Target: polymerase nucleotidyl transferase domain-containing protein from Aminivibrio.

Target sequence: MTAQRPVEDKKTIFATLETVRNDLSTLGVVSIGLFGSFARGEQNDESDVDLLVEFEEEKRTFDNFMDLAFLLESLFGRKVEIITPEAMSPYILPTVLKEVELFHVAA

Starting antibody Fv, numbered sequentially along each chain: VH: EVQLVESGGGLVQPGGSLRLSCAASGFTIDVHLLHWVRQSPGKGLEWVARILMVGNITRYADSVKGRFTISADTSKNTAYLQMNSLRAEDTAIYYCSRLPSSKTRDSSYWGQGTLVTVSS VL: DIQMTQSPILLSASVGDRVTITCRASQDISDYLAWYQQRTNGSPRLLIYSASSLASGVPSRFSGSRSGTDFTLTISSLQPEDIADYYCQQDLGLPLTFGAGTKVEIK

Structure prediction before any mutation:
């Protein structure tokens, strides 16, 4: 099956993540948190996908971060913005945590 | 039934080239990581390359970087390993494999292997 | 690179014996370790993933454990069909690396 369109909503985002659990695990992903317009249902055709990603500490590397970004952009057909909890501004984090919806790789 | 079938091995002189194929059946490989691993008497099991099929995201062992290219054709459910500038130390049985992850994988698959012999 | 030091190289035991094979990682690899069996003229077969999880279809006499950077494969009661080579493999990072192998034979 060929993906022809950018993901339209968070339901599709979570369904897509389900198909790649093993690959996410290999890249060291523990969880992916969806936030921003897709989490609020306010996305449009130009919206990026905003993701809060937790890696296993030993696998939090530049290579894994970049491979994840390319994987998810290919799967979602959209630009992804990935940030880790360690890198997130303390001014923004409380707002993100109120709306974030989590995908746990080892569910 | 899940299968990985390697082909394209053979005898080649140093400096030569070969292209290995890994045909998958029983699952689609379009989003999954696929590895090439080789086995020789001198070095045992040695990881060679990895491709994440969506987007052709590739990684290589230092010993083959610049000489080998992993690729895939998802319409054929097949991965490839182009091997250039072959050396005697590249002599091995080459396997393609879907390796386990540490947290979620309930299966691992290896093909039967294809022999590459690099000799004068 | 992460070195996996496997011992013993050769193990001779009788049918019914408890057999223990060890691998030591050169650094902390968490539970990112797999064990494989390879029979003569065969391909590697997954026995254990995630250090201690039994792979599908593998007899319950096989088990894996971890203590720090030391990993153990145990066969609780050796059977004739267990004659094979055994390998550990770390899955923390690239390059993926394997132990040198343990040949198990019946004496």
């Amino acid at each position: 099956m060929t993906a022809q369109r950018p993901v339209e909503d968070k339901k599709t985002i979570f369904a897509t993540l389900e198909t790649v659990r093993n690959d996410l695990s290999t890249l060291g992903v523990v969880s992916i948190g969806l936030f921003g317009s897709f989490a609020r249902g306010e996305q449009n055709d130009e919206s990026d996908v905003d993701l809060l990603v937790e890696f296993e500490e030993e696998k939090r590397t530049f290579d894994n971060f970049m491979d994840l970004a390319f994987l998810l952009e290919s799967l979602f057909g959209r630009k992804v913005e990935i940030i880790t909890p360690e890198a997130m501004s303390p001014y923004i984090l409380p707002t993100v945590l109120k709306e974030v919806e989590l995908f746990h790789v080892a569910a | 039934e899940v299968q990985l079938v390697e082909s394209g091995g053979g005898l080649v002189q140093p400096g030569g080239s070969l292209r290995l194929s890994c045909a998958a059946s029983g699952f689609t490989i379009d989003v999954h990581l696929l590895h090439w691993v080789r086995q020789s008497p001198g070095k045992g099991l040695e990881w060679v390359a990895r491709i994440l099929m969506v987007g052709n995201i590739t990684r290589y062992a230092d010993s083959v970087k610049g000489r080998f290219t992993i690729s895939a054709d998802t319409s054929k459910n097949t991965a490839y390993l182009q091997m250039n500038s072959l050396r005697a130390e590249d002599t091995a049985i080459y396997y393609c494999s879907r390796l386990p992850s540490s947290k979620t994988r309930d299966s691992s698959y290896w093909g039967q292997g294809t022999l590459v012999t690099v000799s004068s | 690179d992460i070195q996996m030091t496997q011992s013993p190289i050769l193990l001779s035991a009788s049918v019914g014996d408890r057999v223990t094979i060890t691998c030591r990682a050169s650094q902390d690899i968490s539970d990112y370790l797999a064990w494989y069996q390879q029979r003569t003229n065969g391909s590697p077969r997954l026995l254990i993933y995630s250090a201690s999880s039994l792979a599908s279809g593998v007899p319950s006499r096989f088990s894996g454990s971890r203590s720090g950077t030391d990993f153990t494969l145990t066969i609780s009661s050796l059977q004739p069909e267990d004659i094979a080579d055994y390998y550990c493999q770390q899955d923390l990072g690239l390059p993926l690396t394997f132990g040198a192998g343990t040949k198990v034979e019946i004496k």

All structures and binding outcomes described here are computational predictions, not measurements.

## Round 1: CDR-H2

Heavy-chain R50T, L52H and I57W together rank far worse than the starting design, the initial reference. In that design, heavy-chain Arg50 forms a salt bridge with target Asp67, Leu52 rests against target Asp23, and Ile57 lies on target Asp67, Phe70 and Leu71. The variant cannot be placed reliably. Lost charge pairing and an oversized tryptophan are plausible causes, but their effects cannot be separated.

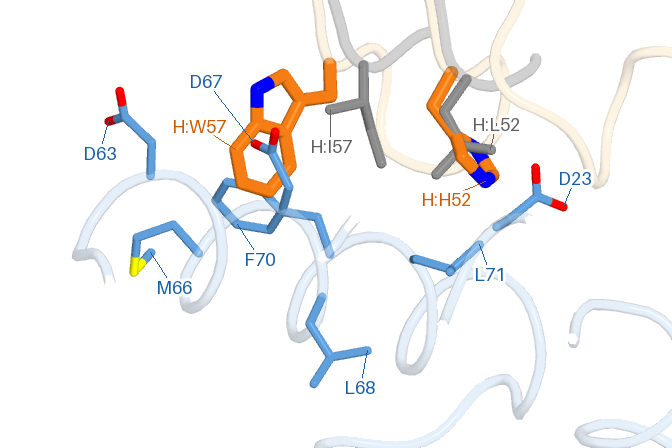
Heavy-chain I57W and L52H, overlaid on the reference pose, with old side chains gray, new ones orange and target residues, including Asp23, Asp67, Phe70 and Leu71, blue. These views use one predicted model apiece and draw its polar contacts as dashes; the text goes by what most predictions agree on, which may be fewer bonds.

## Round 2: CDR-H2 and CDR-L1

Combining heavy-chain R50G and I57V with light-chain Y32F is predicted to be very harmful. The mutations remove a salt bridge to target Asp67, shorten the side chain on target Phe70 and Leu71, and strip a hydroxyl from the ring beside target Glu56 and Lys59. No dependable pose results. Both rounds so far alter heavy-chain Arg50 and Ile57, without isolating either.

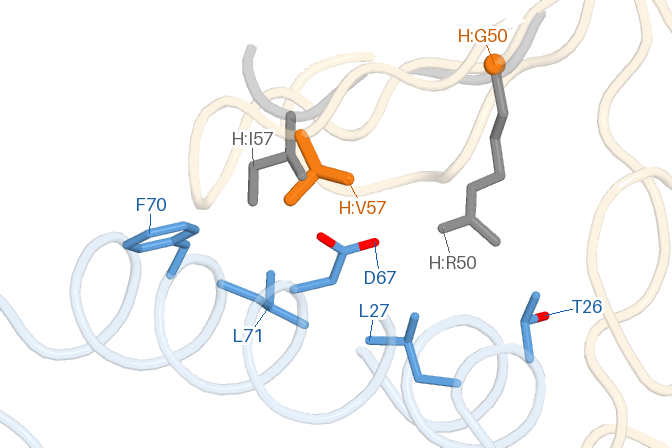
Heavy-chain I57V and R50G, overlaid on the reference pose, near target Thr26, Leu27, Asp67, Phe70 and Leu71.

## Round 3: Heavy-chain position 29

Heavy-chain I29S outperforms the reference in silico and is carried forward. Neither isoleucine nor serine at this CDR-H1 position touches the target consistently. Elsewhere, heavy-chain Arg50 gains contact with target Thr26, while heavy-chain Leu52 leaves target Asp23. These contacts do not clearly explain the gain, which may be indirect.

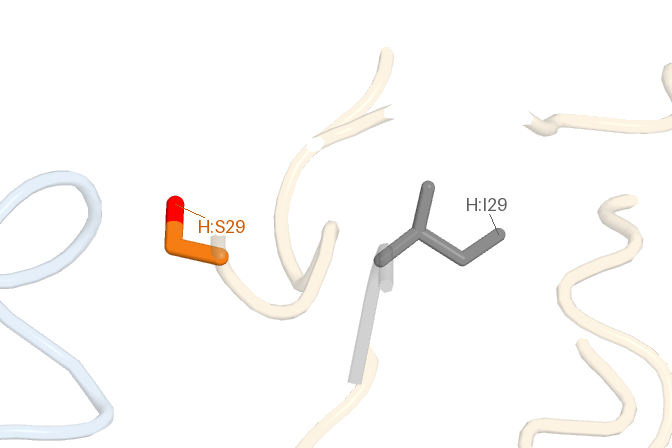
Heavy-chain I29S, with the earlier binder overlaid on the new pose and no target residue near enough to draw.

## Round 4: Heavy-chain position 59

Predicted binding is weaker with heavy-chain R59K. In CDR-H2, the arginine lies against target Asp63 and forms salt bridges with both Asp63 and Asp67, whereas lysine keeps only the bridge to Asp67. Nearby packing also changes, with heavy-chain Ile57 losing target Asp67. Arginine's broad guanidinium group probably spans these carboxylates, a helical turn apart, better than a single amine can.

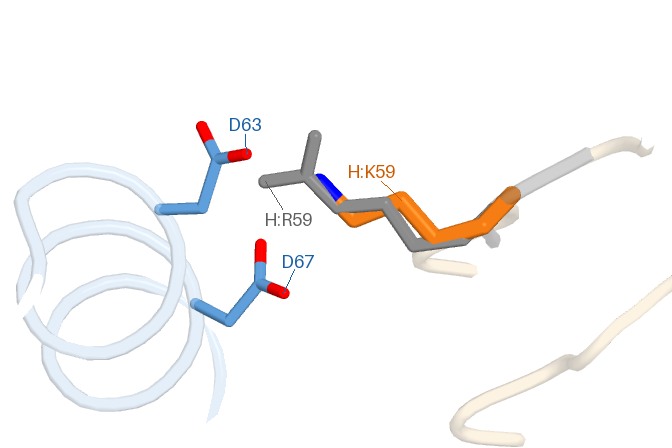
Heavy-chain R59K beside target Asp63 and Asp67.

## Round 5: Light-chain position 92

Light-chain L92F makes the design much less likely to bind, by the model. The CDR-L3 leucine sits against target Glu58 and Lys59, whose side chains offer nonpolar stems beneath their charged tips. With phenylalanine, the model finds no convincing complex, suggesting that a larger, rigid ring fits this spot poorly.

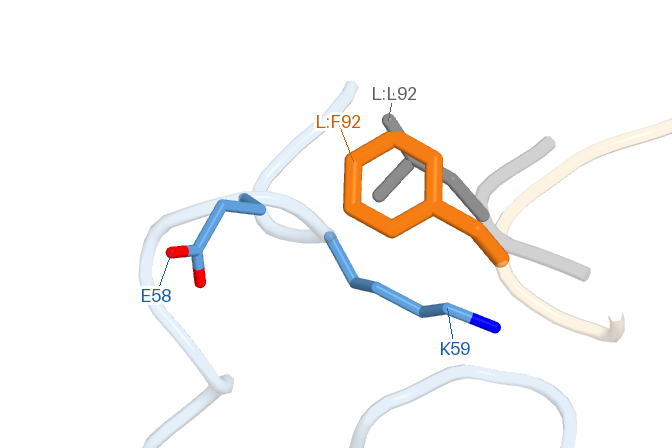
Light-chain L92F with target Glu58 and Lys59.

## Round 6: Light-chain position 30

Light-chain S30W ranks better and joins heavy-chain I29S in the reference. Both serine and tryptophan contact target Glu58 from CDR-L1, but the indole offers a broader surface, which may account for the gain. Light-chain Tyr32 also acquires a hydrogen bond to that glutamate, although heavy-chain Arg50 and Arg105 lose contact with target Thr26 and Asn22, respectively.

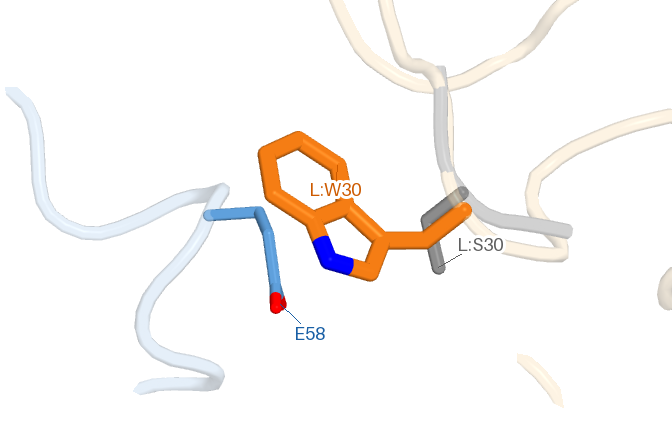
Light-chain S30W next to target Glu58.

## Round 7: Heavy-chain position 33

Heavy-chain L33K underperforms by a wide margin in silico. The CDR-H1 leucine lies on a target helix at Asp23 and Thr26, and the lysine variant has no trustworthy pose. Although a nearby aspartate might seem to invite a positive charge, the cost of partly burying that charge may outweigh any pairing.

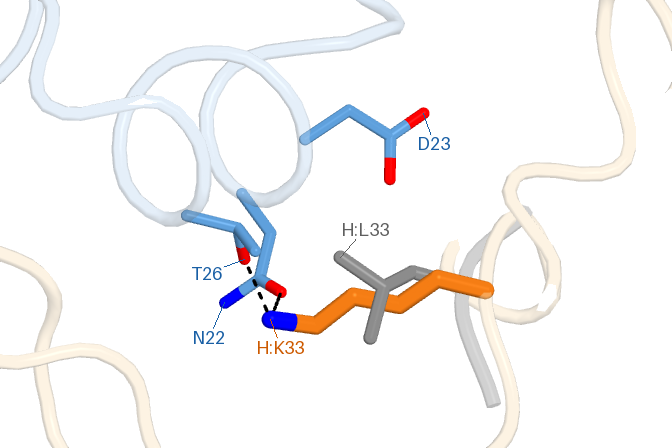
Heavy-chain L33K with target Asn22, Asp23 and Thr26.

## Round 8: Heavy-chain position 57

With heavy-chain I57A, predicted binding is much weaker. Isoleucine covers target Asp67, Phe70 and Leu71, while alanine only grazes Asp67. Heavy-chain Leu52 also trades target Leu27 for Asp67. This single mutation suggests that covering the hydrophobic patch at target Phe70 and Leu71 matters greatly, and that a methyl group cannot reach it.

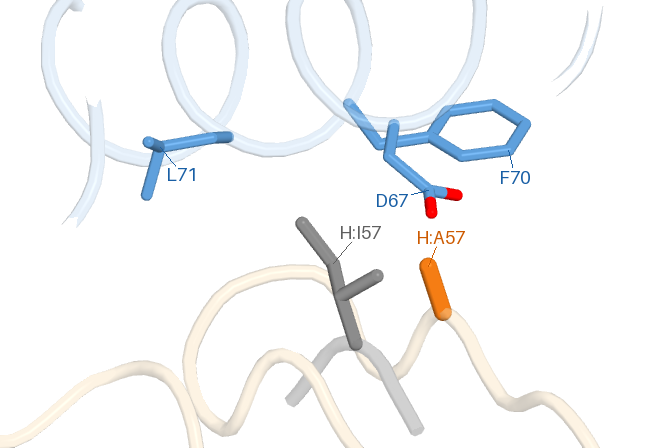
Heavy-chain I57A facing target Asp67, Phe70 and Leu71.

## Round 9: Heavy-chain position 33

Heavy-chain L33F is predicted to be harmful. Phenylalanine keeps leucine's contacts with target Asp23 and Thr26 and extends to Leu27, which heavy-chain Leu52 no longer touches. Heavy-chain His32 moves its hydrogen bonding from the target Thr19 backbone to Asp23, and light-chain Tyr32 loses its packing against target Glu56. The ring's extra reach may come at the price of displacing its neighbors.

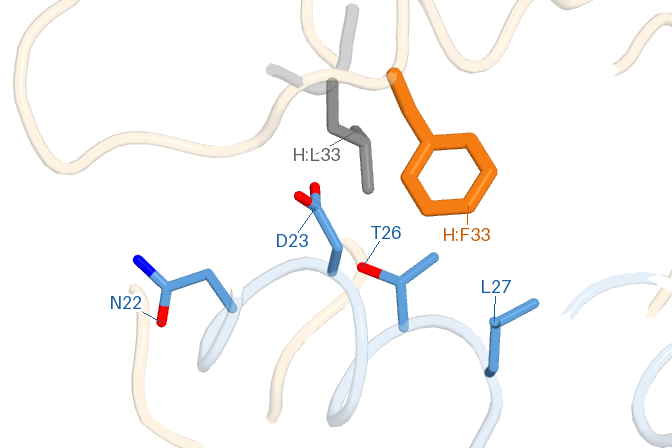
Heavy-chain L33F among target Asn22, Asp23, Thr26 and Leu27.

## Round 10: CDR-H2

The heavy-chain combination V54Y, G55Y and R59T ranks far worse. In the reference, Val54 contacts target Leu71, Ser74 and Leu75, the Gly55 backbone hydrogen-bonds to target Ser74, and Arg59 pairs with target Asp63 and Asp67. The variant's placement is too uncertain to assign contacts. Adjacent tyrosines may crowd the loop, and threonine cannot form salt bridges, so no single cause can be identified.

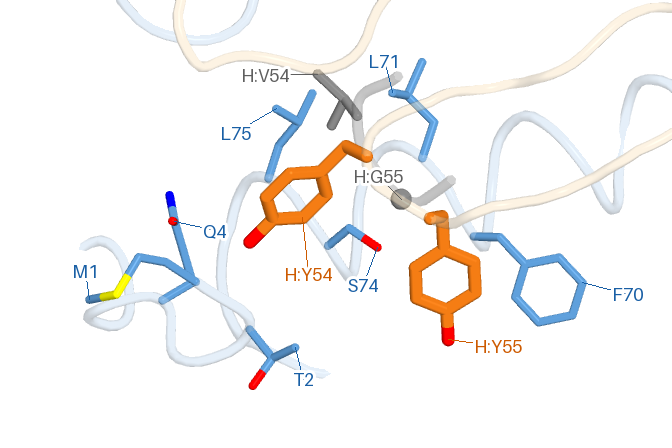
Heavy-chain V54Y and G55Y near target residues including Phe70, Leu71, Ser74 and Leu75.

## Round 11: The heavy-chain CDRs

Heavy-chain L33F, L52I and T104V are jointly predicted to be helpful, and all three enter the reference. Phe33 again adds target Leu27 to its contacts. Ile52 gives up leucine's contact with that residue and only brushes target Leu71. In CDR-H3, Val104 lightly touches target Asn22 and Thr26, where threonine grazed Ser25.

Heavy-chain His32 again switches to target Asp23. Light-chain Leu92 gains a backbone hydrogen bond to target Lys59, while light-chain Tyr32 lets go of target Glu56. Since L33F alone ranks worse, one or both accompanying mutations make the difference. Ile52 may accommodate the ring better, but no variant tests this separately.

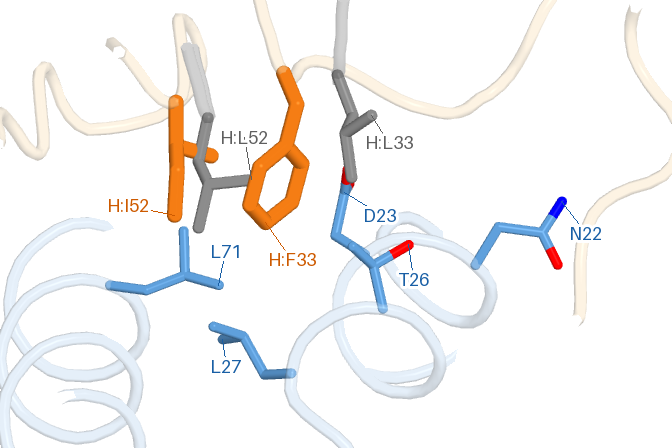
Heavy-chain L33F and L52I with target Asn22, Asp23, Thr26, Leu27 and Leu71.

## Round 12: Heavy-chain position 31

Heavy-chain V31G gives stronger predicted binding and is retained. Valine rests against target Asn22, whereas glycine only skims Asn22 and Asp23. Heavy-chain Ser29 now forms a backbone hydrogen bond with target Asn22, although heavy-chain Val54 loses target Leu71 and Leu75. Removing the side chain may let the CDR-H1 backbone settle more favorably against the helix.

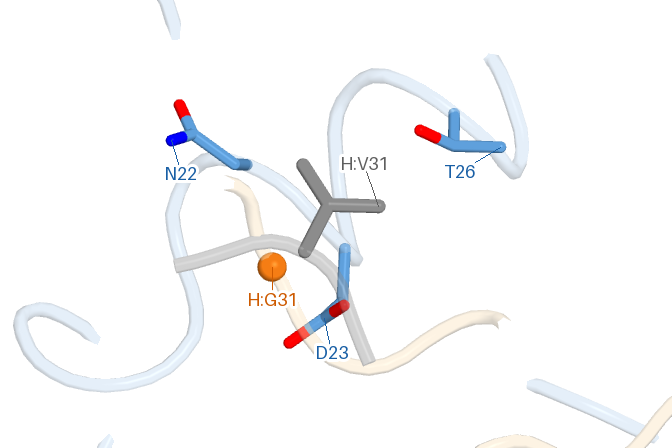
Heavy-chain V31G beside target Asn22, Asp23 and Thr26.

## Round 13: CDR-H2 and CDR-H3

A variant with heavy-chain I57H, R59V and V104L is far less likely to bind, by the model. His57 hydrogen-bonds to target Asp67 and keeps Phe70, but lacks isoleucine's contact with Leu71. Val59 makes no lasting contact, forfeiting the salt bridges to target Asp63 and Asp67. Leu104 reaches target Arg21, Ser25, Val105 and Ala106, where valine met Asn22 and Ser25.

The pose shifts, and heavy-chain Ser29 loses its hydrogen bond. The new contacts apparently do not offset these losses, though each mutation's share is unknown.

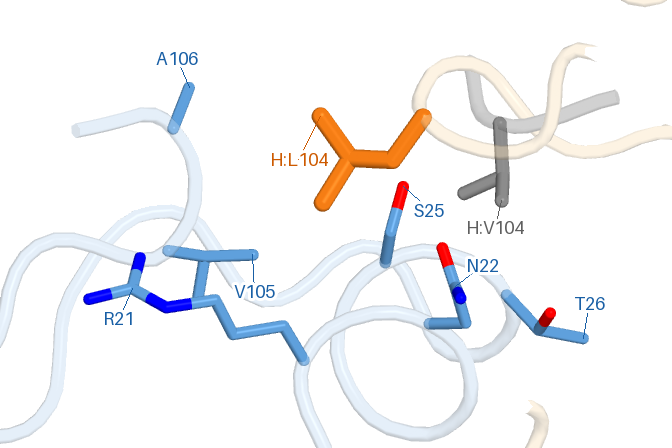
Heavy-chain V104L with target residues including Arg21, Asn22, Ser25, Val105 and Ala106.

## Round 14: Heavy-chain position 33

Heavy-chain F33V underperforms the reference in silico. Valine keeps target Asp23 and Thr26 but falls short of Leu27, which heavy-chain Ile52 now contacts. Heavy-chain Ser29 and Arg59 lose their hydrogen bonds to target Asn22 and Asp63, and heavy-chain Lys103 loses its salt bridge to target Glu56. In this background, the larger ring seems to support polar contacts well beyond its own site.

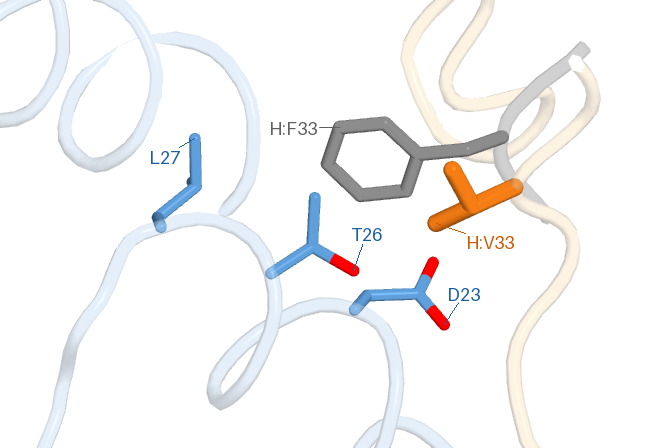
Heavy-chain F33V facing target Asp23, Thr26 and Leu27.

## Round 15: Heavy-chain position 101

Heavy-chain S101N is predicted to be harmless, ranking about level with the reference, and is not kept. The CDR-H3 serine scarcely reaches target Thr26, while asparagine lies against it and forms a hydrogen bond. That bond may merely repay the cost of removing water from the amide.

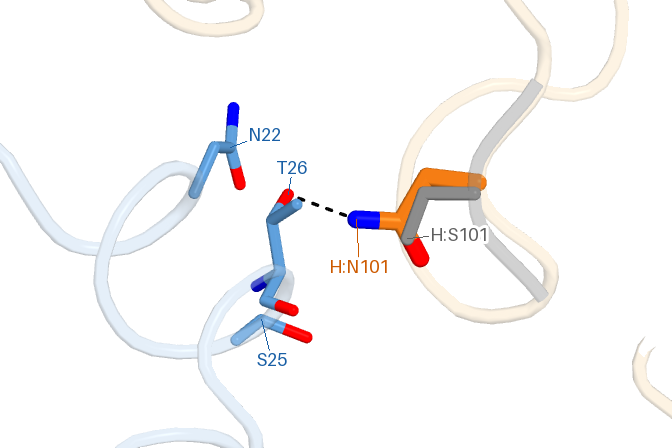
Heavy-chain S101N near target Asn22, Ser25 and Thr26.

## The best design and what the predictions favor

The round 12 design is the best overall, ranking far better than the start, with a confidently modelled interface. It carries heavy-chain I29S, V31G, L33F, L52I and T104V, plus light-chain S30W.

Final sequence: VH: EVQLVESGGGLVQPGGSLRLSCAASGFTSDGHFLHWVRQSPGKGLEWVARIIMVGNITRYADSVKGRFTISADTSKNTAYLQMNSLRAEDTAIYYCSRLPSSKVRDSSYWGQGTLVTVSS VL: DIQMTQSPILLSASVGDRVTITCRASQDIWDYLAWYQQRTNGSPRLLIYSASSLASGVPSRFSGSRSGTDFTLTISSLQPEDIADYYCQQDLGLPLTFGAGTKVEIK

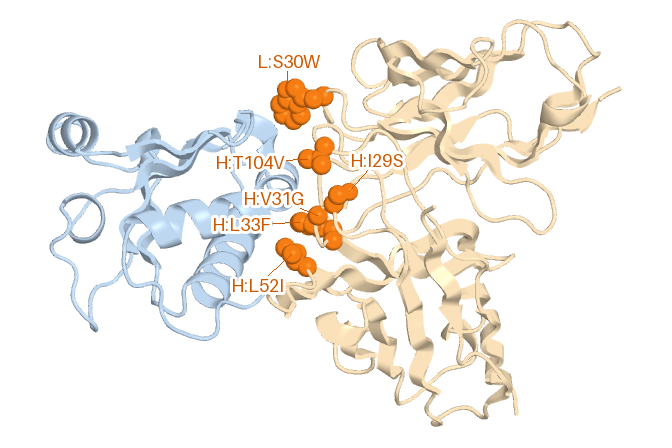
The final complex, with the target pale blue, the binder pale orange and side chains that differ from the start as orange spheres.

Along the target helix from Asp63 to Leu71, the predictions favor positive charge beside hydrophobic packing. Heavy-chain Arg59 pairs with both aspartates, and heavy-chain Ile57 covers target Phe70 and Leu71. Heavy-chain Arg50 also pairs with target Asp67, though it is never mutated alone.

At target Asn22 to Leu27, they favor small residues at heavy-chain positions 29 and 31, with heavy-chain His32 hydrogen-bonding to target Asp23. Heavy-chain position 33 does best with a sizeable hydrophobic side chain, but phenylalanine is favored over leucine only in the combination with L52I and T104V. Around target Glu58 and Lys59, the preferred surface comprises light-chain Trp30, Tyr32 and Leu92, with backbone hydrogen bonds from light-chain Asp91 and Leu92.

The predictions disfavor lysine or valine at heavy-chain 33, alanine at heavy-chain 57, even a conservative lysine at heavy-chain 59, and phenylalanine at light-chain 92. Every combination that removes heavy-chain Arg50 or Arg59 ranks far worse, so they favor keeping both arginines.